A phenylalanine on one helix of the target, a bacterial four helix bundle protein, lies amid the site considered here, with hydrophobic, polar and charged residues around it. The binder is a 67-residue minibinder. All structures and effects on binding described here come from computation, and none is an experimental measurement.

Target sequence: MAKIERFEDLQSWQKGRQLANQIHEFCERASFAKDFRLRSQVEDAAGSVMRNIAEGFDAGSNPEFIRFLKMSRRSASEVQSELYLALDRKYINEKELHLAYSQPNSLRSCLVM

Starting binder sequence: MSEDHQKLLALIGQPFDPEVLRRIARALKRIERRDGASEEFKETVLDVLGVKDDERRKIEELYREEE

Co-folded model of the target and the binder:
Amino acid sequence: MAKIERFEDLQSWQKGRQLANQIHEFCERASFAKDFRLRSQVEDAAGSVMRNIAEGFDAGSNPEFIRFLKMSRRSASEVQSELYLALDRKYINEKELHLAYSQPNSLRSCLVM
Amino acid sequence: MSEDHQKLLALIGQPFDPEVLRRIARALKRIERRDGASEEFKETVLDVLGVKDDERRKIEELYREEE
Repeated sequence: MAKIERFEDLQSWQKGRQLANQIHEFCERASFAKDFRLRSQVEDAAGSVMRNIAEGFDAGSNPEFIRFLKMSRRSASEVQSELYLALDRKYINEKELHLAYSQPNSLRSCLVM
Repeated sequence: MSEDHQKLLALIGQPFDPEVLRRIARALKRIERRDGASEEFKETVLDVLGVKDDERRKIEELYREEE
């Protein structure tokens, strides 16, 4: 059993990191890379998912703890919404969109529910 | 944050079998007793964890029984 001593030990944080890496890989595609505004927005949202989990881990009070968890969930929803724009603009296809939704270990599917 | 908070964070994204539901209920009860955490705190954590209605009812039963 993994010992939880730092936020990097959290599976939720690790899943958020994996999501951010997947988003970056999509954004590096020739078709997506030139849409600077959408790329910036979705990469920021993906980074915020993992950042807010880390901040929740170090929160100083119960209200702060749930505030950061809520913010992480909102950021995951924003990533999801922005990936639909990427689908509509043909930067990714439906299989790739579902990669982020339906993976058993995807943080987005867990946080968006 | 306490060990109980860390346990809740560790359960994000895990399947909710009966043992996990019990761990959630216990952590929430311990936080409530130690900090006086509100019903809103419990409801928000359950919502963020993605707990379904059936699982929520079971957690609520276990939460009461931890007394």

That phenylalanine, Phe65, initially meets binder Met1, His5, Leu9 and Phe41. Each variant is made from the current lead and compared with it, beginning with the starting design.

## Variant 1: His5Ala

Alanine replaces His5 of binder helix 1, which hydrogen bonds to target Asn62 and rests against Phe65. The change is predicted to be harmful and is dropped. Ala5 still touches Phe65, but a methyl group cannot supply the hydrogen bond, which probably explains the loss.

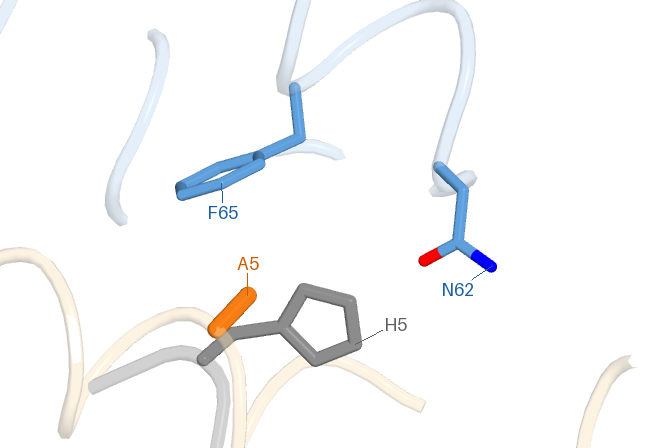
His5Ala beside target Asn62 and Phe65, with the old side chain gray, the new one orange and target residues blue. Each close-up shows one of several predicted models, with close polar atoms joined by dashes; a bond that most other predictions lack is treated as absent in the text.

## Variant 2: Gln6Arg

Binder Gln6, lying against target Phe57, becomes arginine. The modelled interface improves, and this variant becomes the current lead. Arg6 keeps the Phe57 contact and also reaches target Ile4, suggesting that the longer side chain covers more hydrophobic surface.

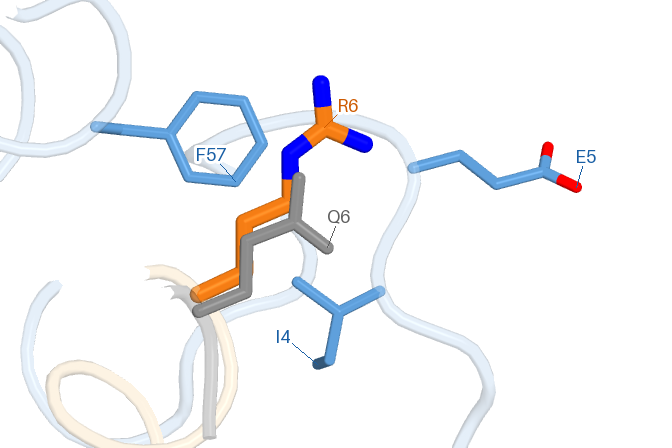
Gln6Arg with target Ile4, Glu5 and Phe57.

## Variant 3: Arg56Ala

Arg56, in binder helix 4, has no lasting contact with the target. With alanine there, the design comes out behind in the prediction, so arginine stays. Ala56 is likewise away from the interface, and although binder Gly13 gains a backbone hydrogen bond to target Lys15, the contacts do not explain the result.

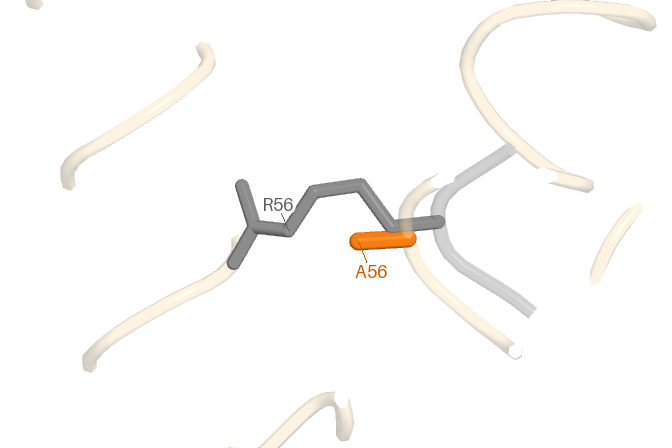
Arg56Ala, with no target residue near enough to draw.

## Variant 4: His5Ala, Ile31Ser and Lys58Arg

Binder His5 engages target Asn62 and Phe65, Ile31 in helix 2 grazes Asn62, and Lys58 in helix 4 has no steady target partner. With all three changed, the design is far less likely to bind, by the model, and is discarded. No reliable placement on the target emerges. His5Ala is a plausible contributor, given its effect alone, but the shares cannot be separated.

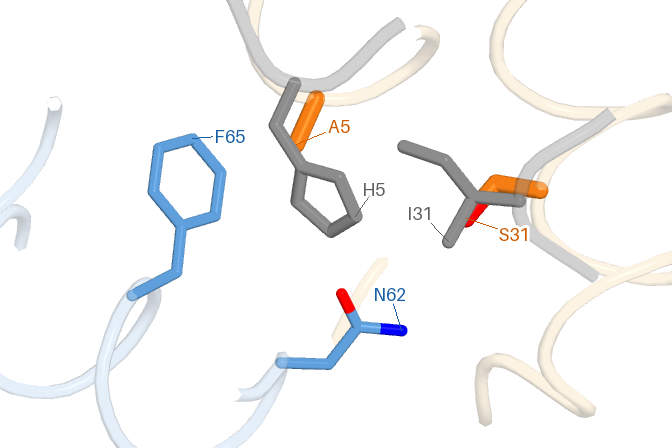
His5Ala and Ile31Ser with target Asn62 and Phe65.

## Variant 5: Ala37Val

Ala37, in a binder loop, only brushes target Asn62. Valine here is predicted to be harmless but no real help, and is not kept. It sits more fully against Asn62, while binder Val48 gains contact with target Leu107. Apparently this extra packing is worth little.

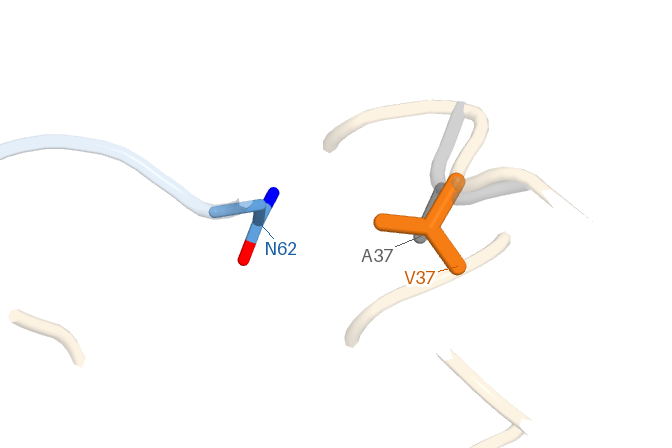
Ala37Val next to target Asn62.

## Variant 6: Arg34Ala

This change shortens Arg34 of binder helix 2, which makes no persistent target contact. The predicted effect is negative, and the current lead stands. Ala34 has no such contact either, so the cause may lie in the binder's own fold or charge.

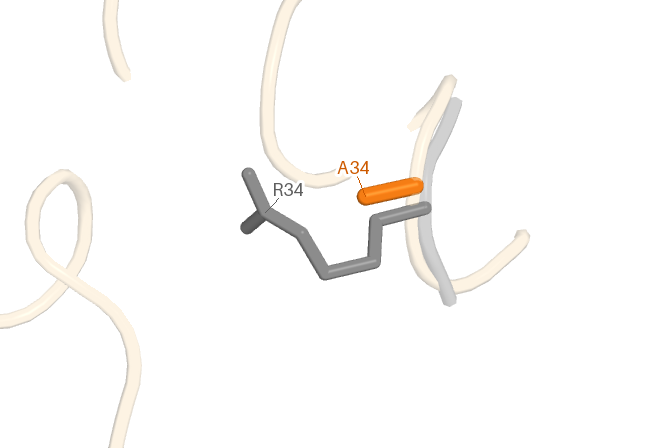
Arg34Ala, with no target residue within drawing range.

## Variant 7: His5Ala

Binder His5, still touching target Asn62 and Phe65, again becomes alanine, now as a lone change beside Arg6. The modelled interface deteriorates sharply, and histidine is retained. Ala5 keeps only the Phe65 contact, and binder Leu9 loses its backbone hydrogen bond to target Ser12. Arg6 gains a salt bridge with target Asp58 and a hydrogen bond to the Phe57 backbone, but these seem unable to replace the bond to Asn62.

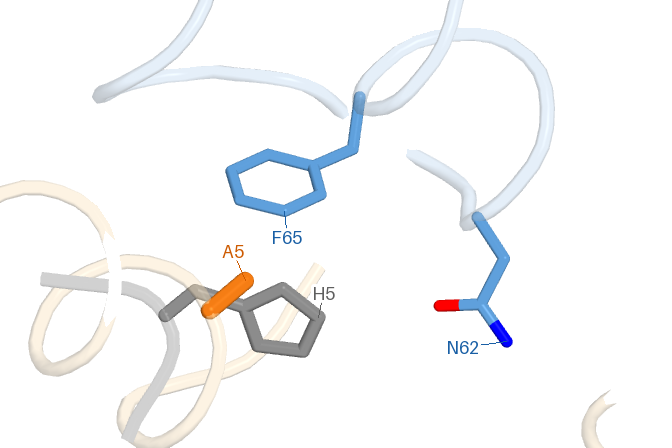
His5Ala shown with target Asn62 and Phe65.

## Variant 8: Phe41Glu

Glutamate replaces Phe41 of binder helix 3, whose ring lies against target Asn62, Phe65 and Ile66. The variant comes out behind in the prediction and is set aside. Glu41 reaches only Ile66, and the binder shifts, its Met1 leaving target Ala59 and Ser61, among other rearrangements. A carboxylate is probably a poor substitute for a ring on this largely nonpolar patch.

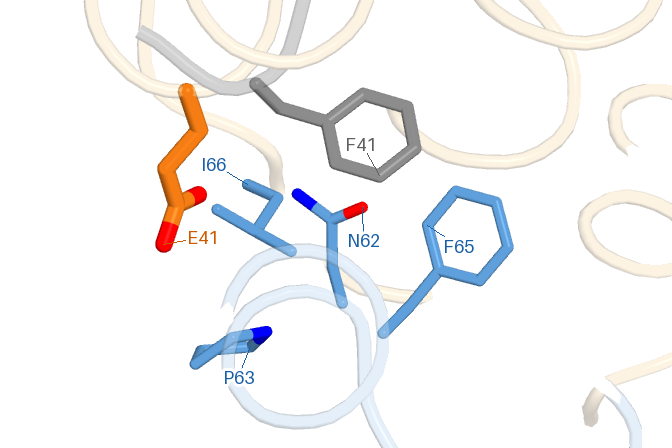
Phe41Glu among target Asn62, Pro63, Phe65 and Ile66.

## Variant 9: Phe16His, Ile31Ser and Asp35Glu

In the binder's loops, Phe16 leans on target Arg108 and Asp35 hydrogen bonds to target Asn62, which binder Ile31 just reaches. Together the changes are predicted to be helpful, and all three enter the current lead.

His16 and Ser31 keep their predecessors' contacts, while Glu35 meets target Ser61 and Asn62 and hydrogen bonds to the latter's backbone. Binder His5 also gains Ser61, and Arg6 bonds to target Asp58 and the Phe57 backbone, although binder Met1 and Leu9 give up some contacts. Glutamate's longer reach may suit this edge of the site, but no single change can be credited.

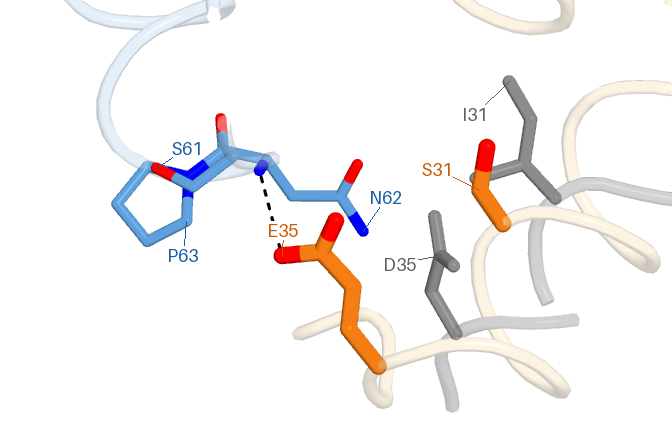
Asp35Glu and Ile31Ser with target Ser61, Asn62 and Pro63.

## Variant 10: His16Gln, Asp47Phe and Leu49Asn

Binder His16 contacts target Arg108; in helix 3, Leu49 skims that same arginine and Asp47 forms a salt bridge with target Arg73. The predicted effect of replacing them is strongly negative, and the variant is rejected. Its bound arrangement is too uncertain to read. Losing the charge pair may matter, as may putting polar asparagine in place of leucine.

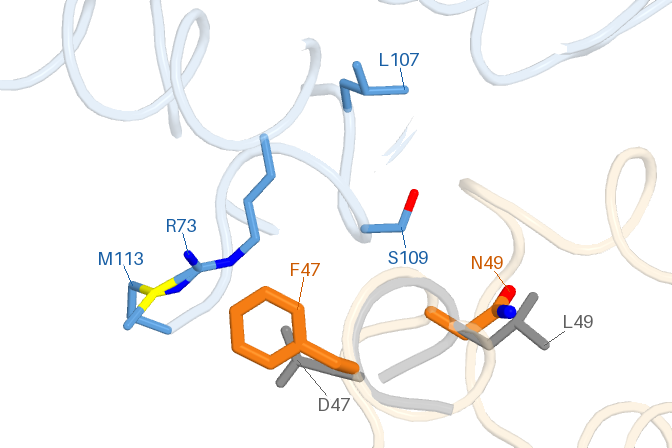
Asp47Phe and Leu49Asn with target Arg73, Leu107, Ser109 and Met113.

## Variant 11: His5Leu, Ala10Leu and Glu40Gln

Binder His5 contacts target Ser61, Asn62 and Phe65, and Ala10 touches target Ile4. Glu40, in binder helix 3, lies along target Ile66 and pairs with Lys70. The variant falls far behind in the prediction and is not pursued. The model cannot place it with confidence. Leucine cannot make histidine's hydrogen bond, glutamate's salt bridge needs a charge, and Leu10 adds bulk; any of these could contribute.

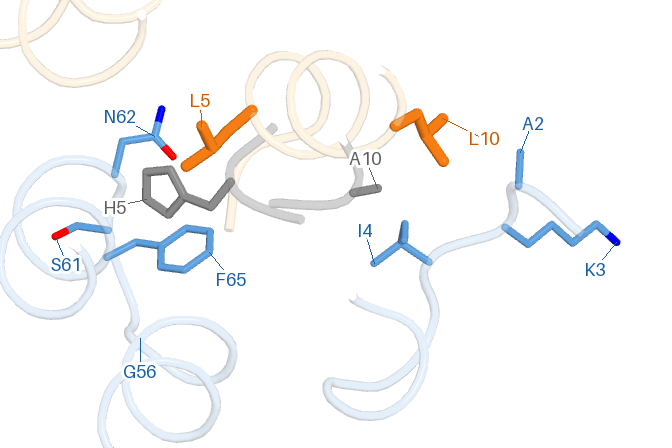
His5Leu and Ala10Leu with target residues including Ile4, Ser61, Asn62 and Phe65.

## Variant 12: Ser2Gln, Ala10Pro and Gln14Trp

Binder Ser2 lightly touches target Phe57 and Ala59, Ala10 meets target Ile4, and loop residue Gln14 grazes target Gln11 and Arg108. The combination is predicted to be very harmful, leaving the current lead in place. No trustworthy complex results. Proline, which lacks a backbone hydrogen bond donor, may disturb helix 1, though its effect is not isolated.

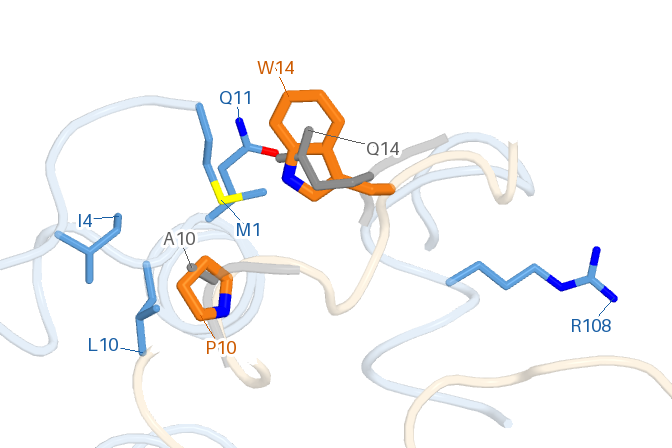
Ala10Pro and Gln14Trp with target residues including Ile4, Gln11 and Arg108.

## Variant 13: Arg6Met, Phe41His and Leu49Tyr

Binder Arg6 holds target Phe57 and Asp58, Phe41 covers target Asn62, Phe65 and Ile66, and Leu49 scarcely reaches target Arg108. By the model, the altered design is much less likely to bind, and it is dropped. Its position on the target is unresolved. Removing a salt bridge while making the ring at position 41 more polar could undermine both contacting helices.

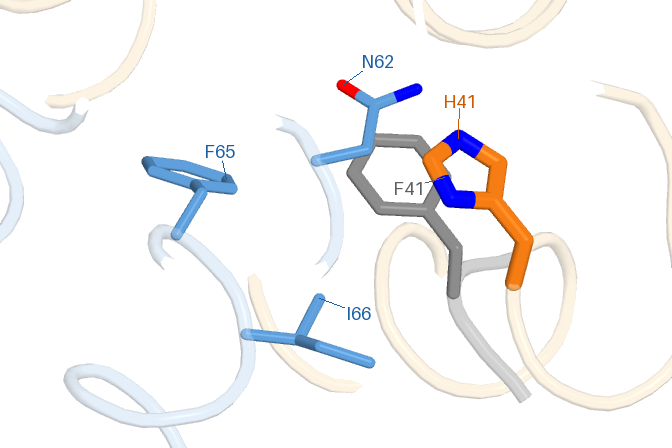
Phe41His, with the variant laid onto the earlier design's pose, beside target Asn62, Phe65 and Ile66.

## Variant 14: His5Ile, Arg6Glu and Glu40Tyr

Binder His5, Arg6 and Glu40 make polar links to target Asn62, Asp58 and Lys70, respectively. On their replacement the modelled interface deteriorates greatly, so none of the changes is kept. The binder docks differently, with Ile5 on target Ile66, Glu6 on Pro63 and Ile66, and Tyr40 against Arg73 and hydrogen bonded to Ser72. The lost links, and perhaps repulsion between Glu6 and Asp58, may disfavor the earlier orientation.

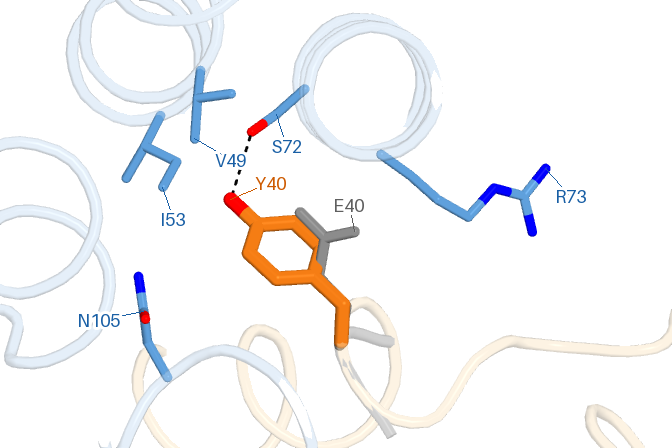
Glu40Tyr, with the old binder laid onto the new pose, near target residues including Ile53, Ser72 and Arg73.

## Variant 15: Leu9Tyr

Leu9 of binder helix 1 nestles among target Leu10, Phe57 and Phe65. Tyrosine has a large negative predicted effect, and leucine stays. Tyr9 additionally reaches target Ile53, Gly56 and Leu69 and hydrogen bonds to the Ile53 backbone, yet binder Arg6 loses its hold on target Phe57 and Asp58. The bulkier ring seems to gain its contacts at the expense of more valuable ones.

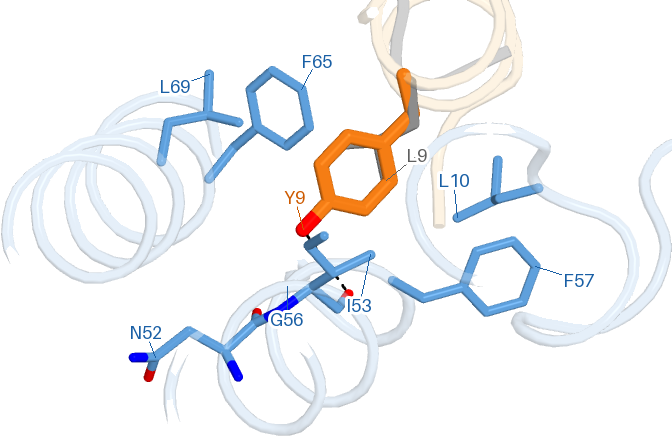
Leu9Tyr surrounded by target residues including Leu10, Ile53, Phe57, Phe65 and Leu69.

## Variant 16: His16Tyr

Binder His16, resting on target Arg108, becomes tyrosine. The variant comes out about level in the prediction and is not adopted. Tyr16 keeps that contact. Elsewhere, gains include backbone hydrogen bonds from binder Ser31 and Gly50 to target Asn62 and Arg108, respectively, while binder Glu40 loses packing against target Lys70. Either ring appears adequate beside the arginine.

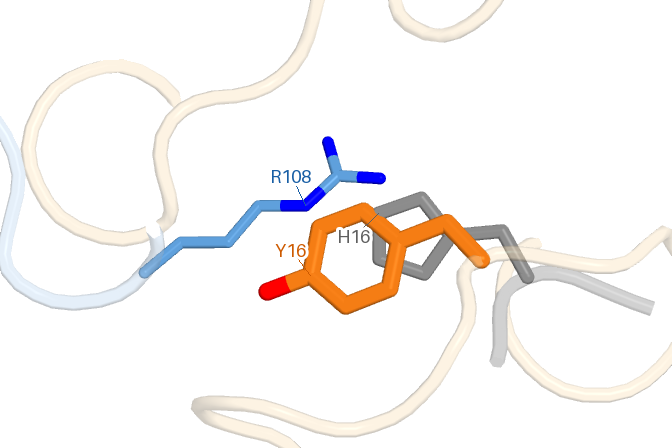
His16Tyr against target Arg108.

## The final design and what the target favors

The best design is variant 9, carrying Gln6Arg, Phe16His, Ile31Ser and Asp35Glu. It comes out far ahead of the start in the prediction, and its interface is modelled with confidence.

Final binder sequence: MSEDHRKLLALIGQPHDPEVLRRIARALKRSERREGASEEFKETVLDVLGVKDDERRKIEELYREEE

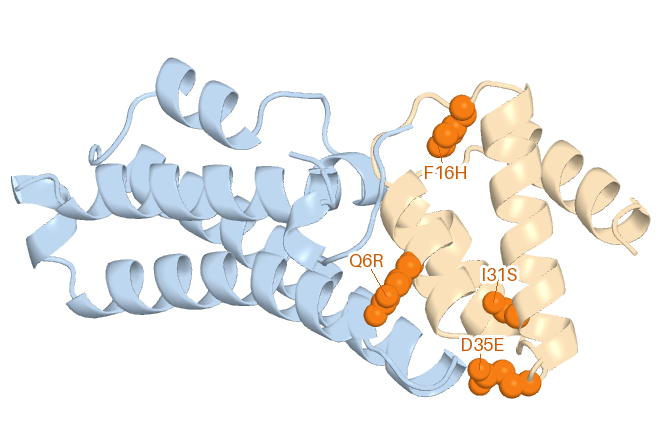
The final complex, with the target pale blue, the binder pale orange and side chains that differ from the start as orange spheres.

The predictions favor a hydrophobic center, with binder Leu8, Leu9 and Phe41 gathered around target Phe65. Leucine is preferred to tyrosine at position 9, and phenylalanine to glutamate at 41. Beside this center they favor histidine at 5, hydrogen bonding to target Asn62, and arginine at 6, spanning target Phe57 and Asp58.

Acidic binder residues complete the modelled rim: Glu35 at the backbone of target Asn62, Glu40 at target Lys70 and Asp47 at target Arg73, although these are only tested in combinations. Binder position 16 accepts histidine or tyrosine. The predictions argue against stripping away the polar links, adding charge or bulk to the center, and assuming that residues away from the interface, such as binder Arg34 and Arg56, are dispensable.